Side-chain recognition between a minibinder and a cyanobacterial phosphatase-like domain

The surface covered by the binder was largely helical, with exposed prolines and other nonpolar side chains bordered by polar and charged groups. It belonged to a beta-lactamase hydrolase-like protein phosphatase-like domain-containing protein from Cyanobacteriota, and the binder was a helical miniprotein of 94 residues. None of the designs was made or assayed; all structures and effects on binding were computed.

Target sequence: MDNTIALSPEFTIAGQITPEQLKTAKQEGYQAVLNLRVPGEQGFLDDEENQAKNAGLNYVNIPVSPSSISEVAPEVIQQLETLPKPVLVHCGSALRAGVMVLAYRGTREGKSAEELFNEARNAGFTVLDSKPPMKQFVEDYIANYRS

Starting binder sequence: MEKSIEEIAEEFEEEFLSKKGEKNSEVAKIVEEALSRLKKYYPDKEKLDSLEEDIEEYIESGNAEIVEKIIKKNKNNPLYQAIRVILMIIDMWM

A model of the two together, with the target as the first chain:
């Protein structure tokens, strides 16, 4: 799928998924869409849920915003655990999606945050180094989970 | 009847999310207004002025070291969560 980054075999991150991409996602092997955009956010596709379901995909929207990210992260992580894989995890630019997938993996895989960041860079998710508040969120989430 | 710091941050976030995709010159105005509202609750004017200068430098340069400095200086600040929201808004805008 174009304009996506496979962070692992189970999780592919992206910006906004187009209606055309949703139509072919099932044939490409994807089973679910996890949309992290906030309803009313500029560029939010109101019909995305219907389009995903018509394509045979499970669909969940959990709005993630700067003010809610810490509060909603446990719910997002629960969905990453339970949704049928592989999952397309998306937001507007992939930043929120990447952050949440790395936080999830940090709670499951026993890897350091720096190991996870290195793996993400190698997969093509490189923007996090220029986004220190979001990077710090991942570090803090993993540290608090393990304490 | 006073709004919580979290409610103030949420209001700016809603405005930001509805405007995301507009010209990048608008992020500084949104952040300046958010900081202006926080001034009413901030007990240390010099610390707030330093924060404002650091945030402006971050917007202009994108230098990650400035954000690390802000986070370290403010981890015990009662306004810390609102500061984090402002920084994340900048991340998502830029």

One part of the target site ran through Ser65, Pro66, Ser67 and Ile69, and another from Ser130 to Asp140, including Pro132, Pro133 and Met134. Glu41 and Arg96 lay nearby. The binder's fifth helix spanned both parts, flanked by contacts from its first and fourth helices. Each step introduced substitutions into the best binder so far, called the reference, and was judged against it.

1. With M92I, predicted binding was stronger. Met92, in the binder's fifth helix, had rested against the target's Pro66, Arg96 and Met134, and isoleucine kept the same partners. A backbone hydrogen bond from binder Asp91 to target Lys131 disappeared. The contacts alone did not explain the gain, although a branched, less flexible side chain may have fitted this nonpolar spot at a lower cost in ordering. The variant became the reference.

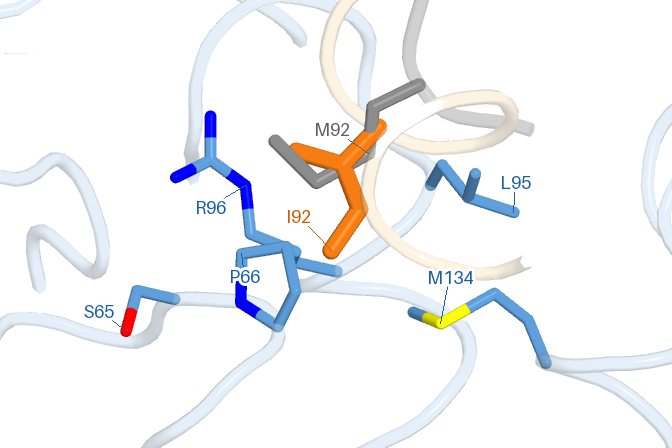
M92I beside target Ser65, Pro66, Leu95, Arg96 and Met134, with the old side chain gray, the new one orange and target residues blue. Dashes in these pictures mark polar contacts in a single prediction; the text goes by what most predictions agree on, which may be fewer bonds.

2. Predicted affinity fell sharply with I71F+L87E, and the pair was discarded. Binder Ile71, in the fourth helix, had made no steady contact, whereas Leu87, in the fifth, had lain against target Pro133. The variant could not be placed reliably on the target. A carboxylate is a poor partner for a proline ring, making L87E a plausible cause, but the bulk of Phe71 could also have contributed.

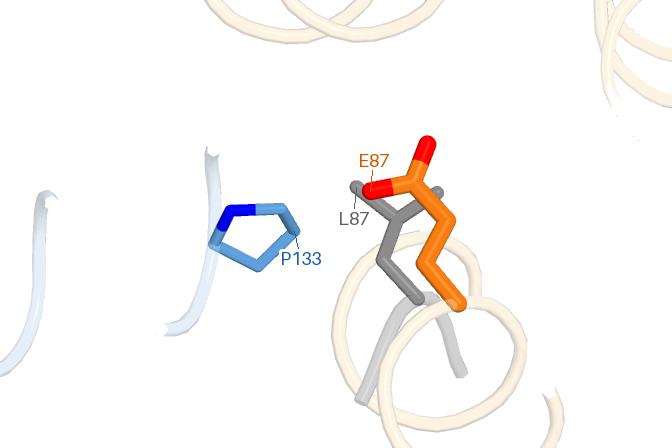
L87E and target Pro133.

3. A64P weakened predicted binding and was not kept. In the binder's fourth helix, alanine and proline both met the target's Ser130 and Pro132, so no lost partner accounted for the decline. Proline restricts the backbone and lacks an amide hydrogen, and it may have shifted the helix unfavorably.

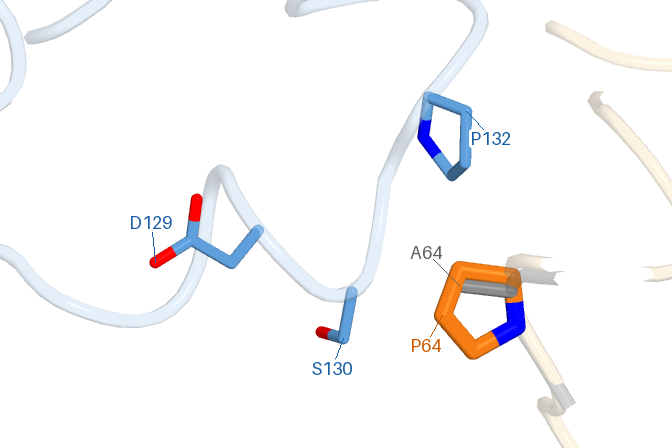
A64P near target Asp129, Ser130 and Pro132.

4. R84A lowered predicted affinity, leaving the reference as it was. Arg84, in the binder's fifth helix, had formed a salt bridge with target Asp140; with alanine, the binding arrangement became uncertain. The substitution removed both a charge and a long aliphatic chain, so the result did not show that the charge itself was needed. A methyl group may simply have been too short to reach the target.

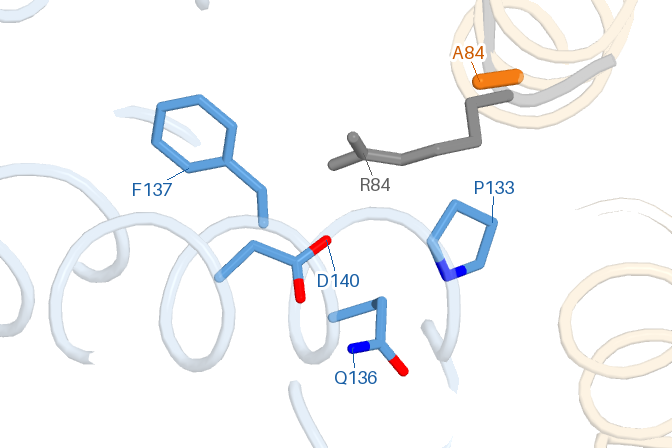
R84A with target Pro133, Gln136, Phe137 and Asp140.

5. Predicted binding was essentially unchanged by V85I+M88L, which was not adopted. Both positions lay in the binder's fifth helix. Ile85 met target Pro66 and Ser67 as valine had. Leu88 retained the methionine's contacts with target Pro66, Pro133 and Met134 but no longer reached Ile69 or Phe137. Those deeper contacts appeared dispensable here, although opposing effects of the two substitutions could have cancelled.

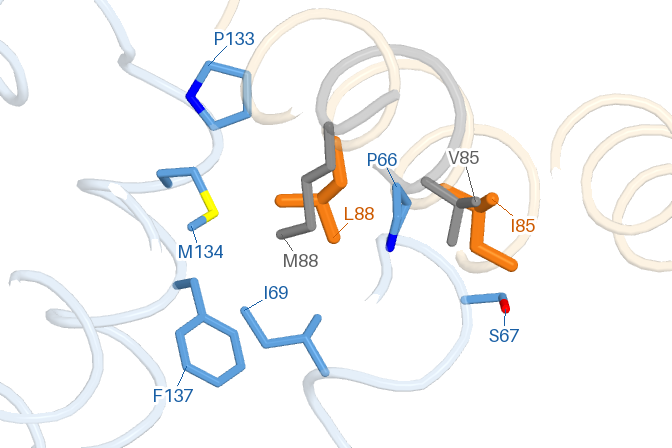
M88L and V85I among target Pro66, Ser67, Ile69, Pro133, Met134 and Phe137.

6. S18K+I89T raised predicted affinity, and both substitutions were carried forward. Position 18, in the binder's first helix, had no steady target contact as either serine or lysine. In the fifth helix, Ile89 had leaned on target Pro66, which the smaller threonine only grazed. No new interaction explained the gain. Lysine may have favored the helix, or threonine relieved crowding, but neither was examined alone.

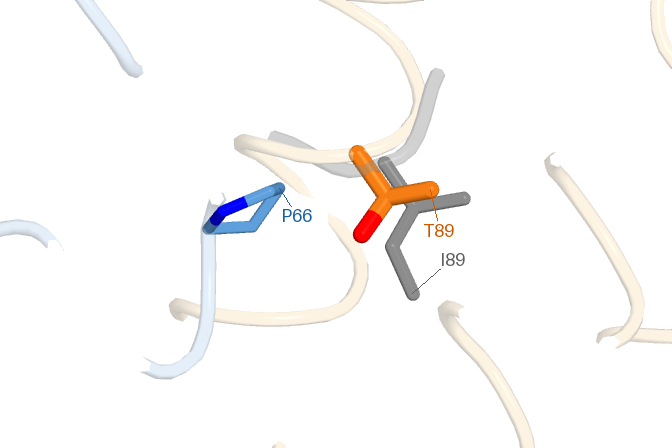
I89T next to target Pro66.

7. E13R+V85G made predicted binding much weaker and was rejected. Glu13, in the binder's first helix, had hydrogen-bonded to target Ser65 and Ser67, including the backbone of Ser67, while Val85 had covered Pro66 and Ser67. No dependable complex emerged for the variant. Arginine cannot replace a carboxylate as a hydrogen-bond acceptor, and glycine removes nonpolar surface while loosening a helix. Either change could have undone recognition of this short target segment.

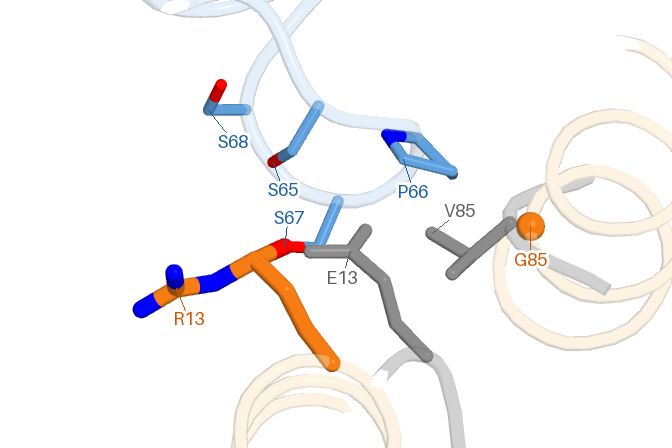
E13R and V85G around target Ser65, Pro66, Ser67 and Ser68.

8. A large fall in predicted affinity followed I92Q. Of the target partners of Ile92, glutamine kept Pro66 but lost Arg96 and Met134. Hydrogen bonds appeared elsewhere, from binder Arg84 to target Ser70 and from the backbone of binder Asp91 to target Lys131, without making up the loss. Together with step 1, this suggested that the position needed a well-fitted hydrophobic group rather than a polar amide. Isoleucine stayed.

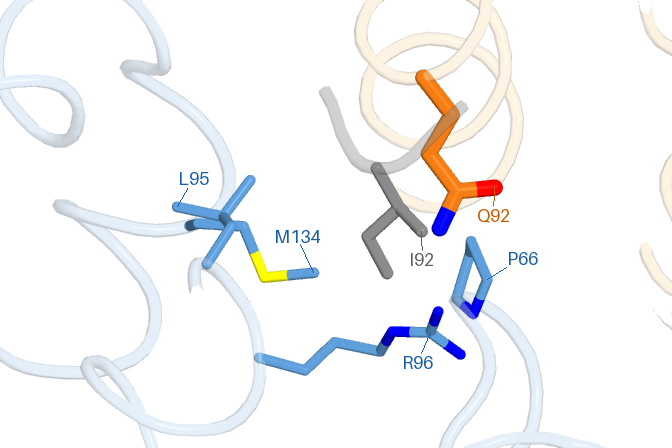
I92Q facing target Pro66, Leu95, Arg96 and Met134.

9. With Y58V, predicted binding was far weaker, so tyrosine was retained. Tyr58, in the binder's third helix, had only brushed the target's Ser130 and Pro132, yet the valine variant had no trustworthy placement. Such light contact did not explain so large an effect. The ring may have supported the binder's own helical bundle, a role that a small side chain with modest helix preference would fill poorly.

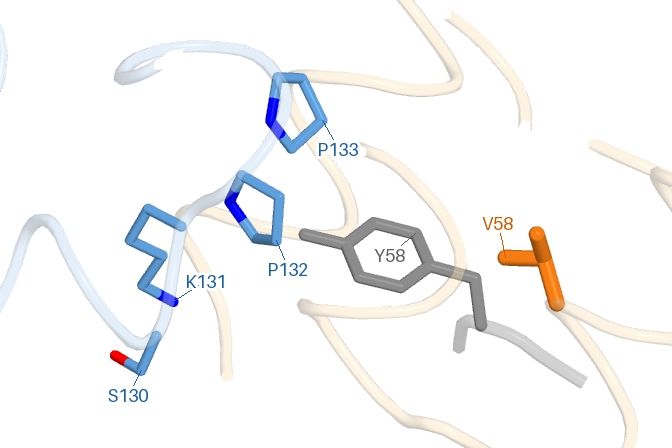
Y58V, with the variant laid onto the earlier design's pose, near target Ser130, Lys131, Pro132 and Pro133.

10. L17F reduced predicted affinity and was set aside. Leu17, in the binder's first helix, had touched target Glu41. Phenylalanine extended to Ser65 and Pro66 as well, and its backbone hydrogen-bonded to that of target Gln42. However, binder Trp93 lost its own contacts with Ser65 and Pro66. The new ring apparently competed with a neighbor for the same surface, so a gain at one position proved a poor guide to the whole interface.

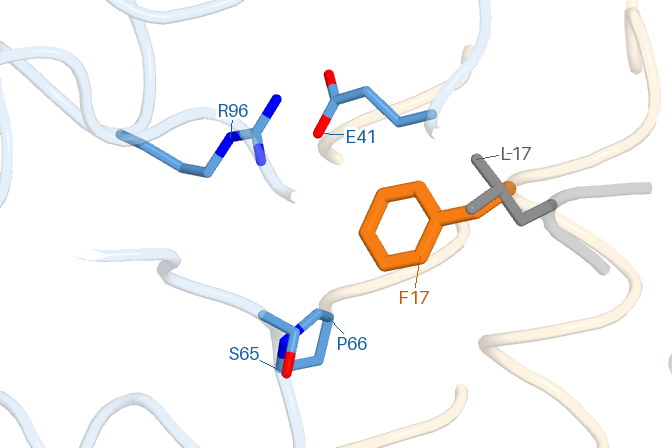
L17F with target Glu41, Ser65, Pro66 and Arg96.

11. I71T left predicted binding about level, and the reference stood. Binder Ile71 had been in marginal contact with target Gln136, and threonine made no steady contact at all. In this design, the position evidently contributed too little for a smaller, more polar side chain to matter.

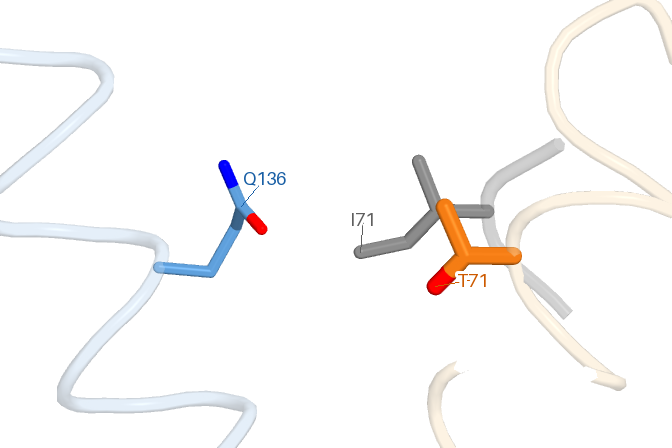
I71T and target Gln136.

12. Predicted affinity rose greatly with R84M+D91A, which became the reference. Binder Met84 gave up the arginine's salt bridge with target Asp140 and lay against Pro133 and Gln136 instead. Asp91 had pressed against target Lys131, Pro133 and Met134; Ala91 touched Pro133 and formed a backbone hydrogen bond to Lys131. Both substitutions thus put nonpolar groups beside Pro133, and removing the aspartate may have avoided the cost of stripping water from a charge. Methionine also offered reach that alanine had lacked in step 4. The credit could not be divided between the two.

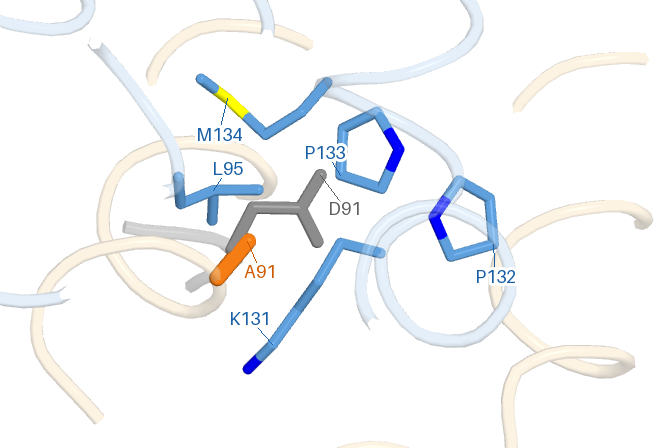
D91A beside target Leu95, Lys131, Pro132, Pro133 and Met134.

13. A91Y weakened predicted binding severely and was dropped. Tyrosine spread over the target's Lys131, Pro132 and Pro133, but the alanine's backbone hydrogen bond to Lys131 was lost. Elsewhere, binder Thr89 settled against target Pro66, and binder Glu13 lost its hydrogen bond to target Ser65. These distant changes suggested that the ring was too large for its space and had tilted the binder.

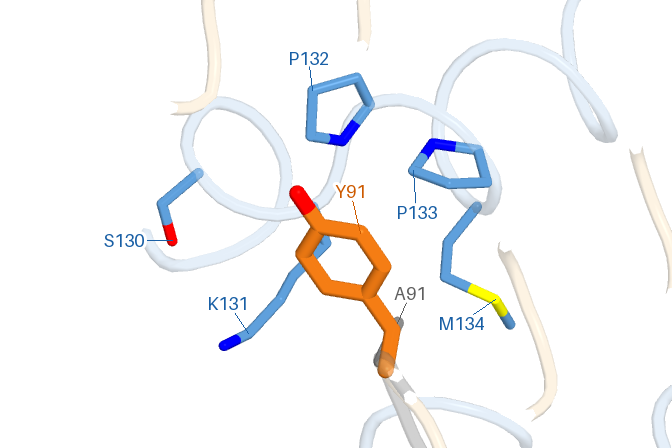
A91Y against target Ser130, Lys131, Pro132, Pro133 and Met134.

14. V85F+M88W caused a steep drop in predicted affinity and was not retained. Binder Val85 had met target Pro66 and Ser67, while Met88 had reached between Pro66, Ile69, Pro133 and Met134. With both aromatic residues present, the model found no convincing way to seat the binder. The aliphatic replacements of step 5 had been tolerated, so one or both rings probably overfilled the center of the interface.

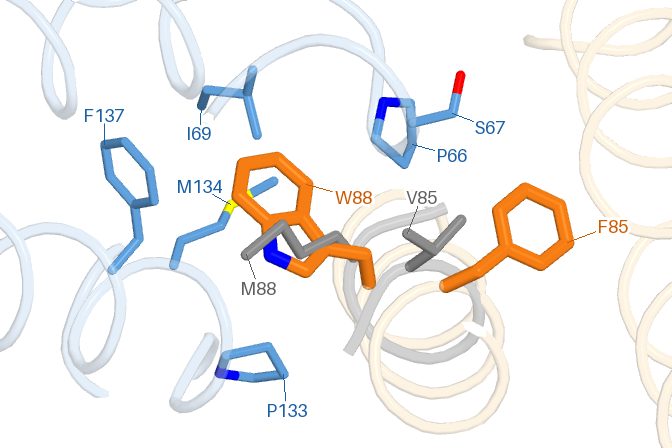
M88W and V85F among target Pro66, Ser67, Ile69, Pro133, Met134 and Phe137.

15. Predicted binding was weaker with L17A+V85I, and the reference was unchanged. Binder position 17 now had no steady target contact as either leucine or alanine, and Ile85 kept the valine's partners, target Pro66 and Ser67. The contacts therefore left the decline unexplained. Leucine may have braced neighboring binder side chains, or isoleucine may have fitted less well.

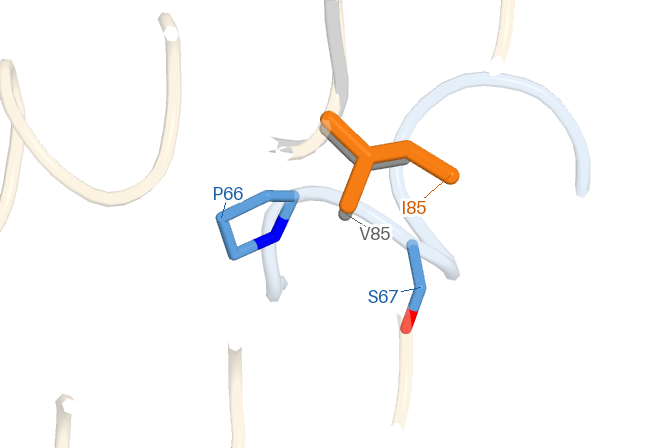
V85I next to target Pro66 and Ser67.

16. L17A+W93Y also lowered predicted affinity and was discarded. Binder position 17 again stayed clear of the target. Trp93, in the binder's fifth helix, had covered target Glu41, Ser65, Pro66 and Arg96, whereas tyrosine only skimmed Glu41 and Arg96. The smaller ring probably could not span this patch, though L17A, shared with step 15, may have contributed.

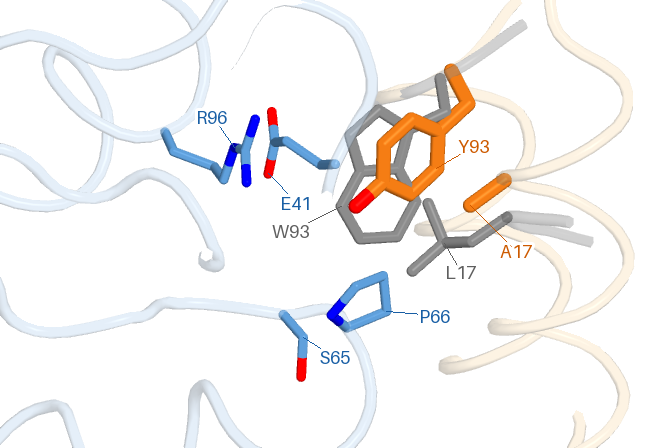
W93Y and L17A with target Glu41, Ser65, Pro66 and Arg96.

17. With I71M+V85I, predicted affinity fell, and neither substitution was kept. In this reference, binder Ile71 lay against target Pro132, Pro133 and Gln136, as did its methionine replacement. Ile85 again met target Pro66 and Ser67. Binder Met84, however, lost contact with target Gln136, hinting that Met71 had nudged it aside. V85I had also been present in step 15 and could not be ruled out as a cause.

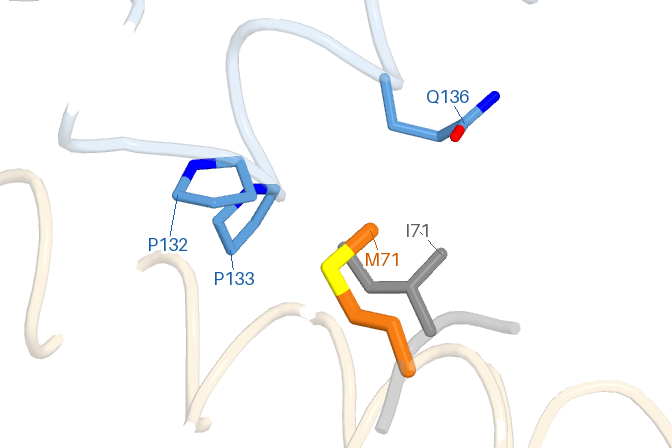
I71M near target Pro132, Pro133 and Gln136.

The best design overall came from step 12 and carried S18K+R84M+I89T+D91A+M92I. Its predicted binding was far stronger than that of the starting binder, and its interface was modelled with confidence.

Final binder sequence: MEKSIEEIAEEFEEEFLKKKGEKNSEVAKIVEEALSRLKKYYPDKEKLDSLEEDIEEYIESGNAEIVEKIIKKNKNNPLYQAIMVILMTIAIWM

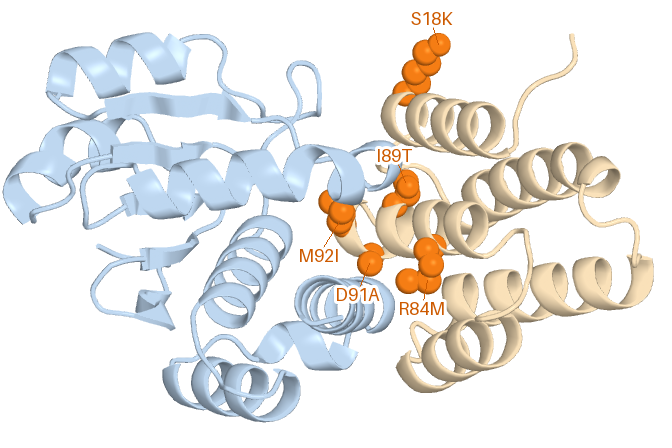
The whole final complex, with the target pale blue, the binder pale orange and side chains that differ from the start as orange spheres.

The predictions favored a closely fitted nonpolar face over the target's prolines. On the Pro66 side, the binder's Val85, Met88 and Ile92 carried the interface: a compact branched residue at 85, a medium aliphatic one at 88, and a hydrophobic one at 92, where isoleucine did best. Binder Glu13 supplied hydrogen-bond acceptors for target Ser65 and Ser67, and the broad ring of binder Trp93 covered the adjoining patch. Around target Pro132 and Pro133 lay the binder's Ala64, Val67, Ile71 and Leu87. Here a long nonpolar residue at 84, paired with a very small one at 91, was preferred to the original charged pair despite the loss of a salt bridge.

The predictions argued against aromatic bulk at binder positions 17 and 91, a polar amide at 92, proline at 64, and shortening Tyr58 to valine or Arg84 to alanine. With less certainty, because these were changed in pairs, they disfavored rings at 85 and 88, glycine at 85, a charge at 87, charge reversal at 13, and smaller residues at 17 and 93. Throughout, they favored side chains that fitted the available space and left their neighbors' contacts intact.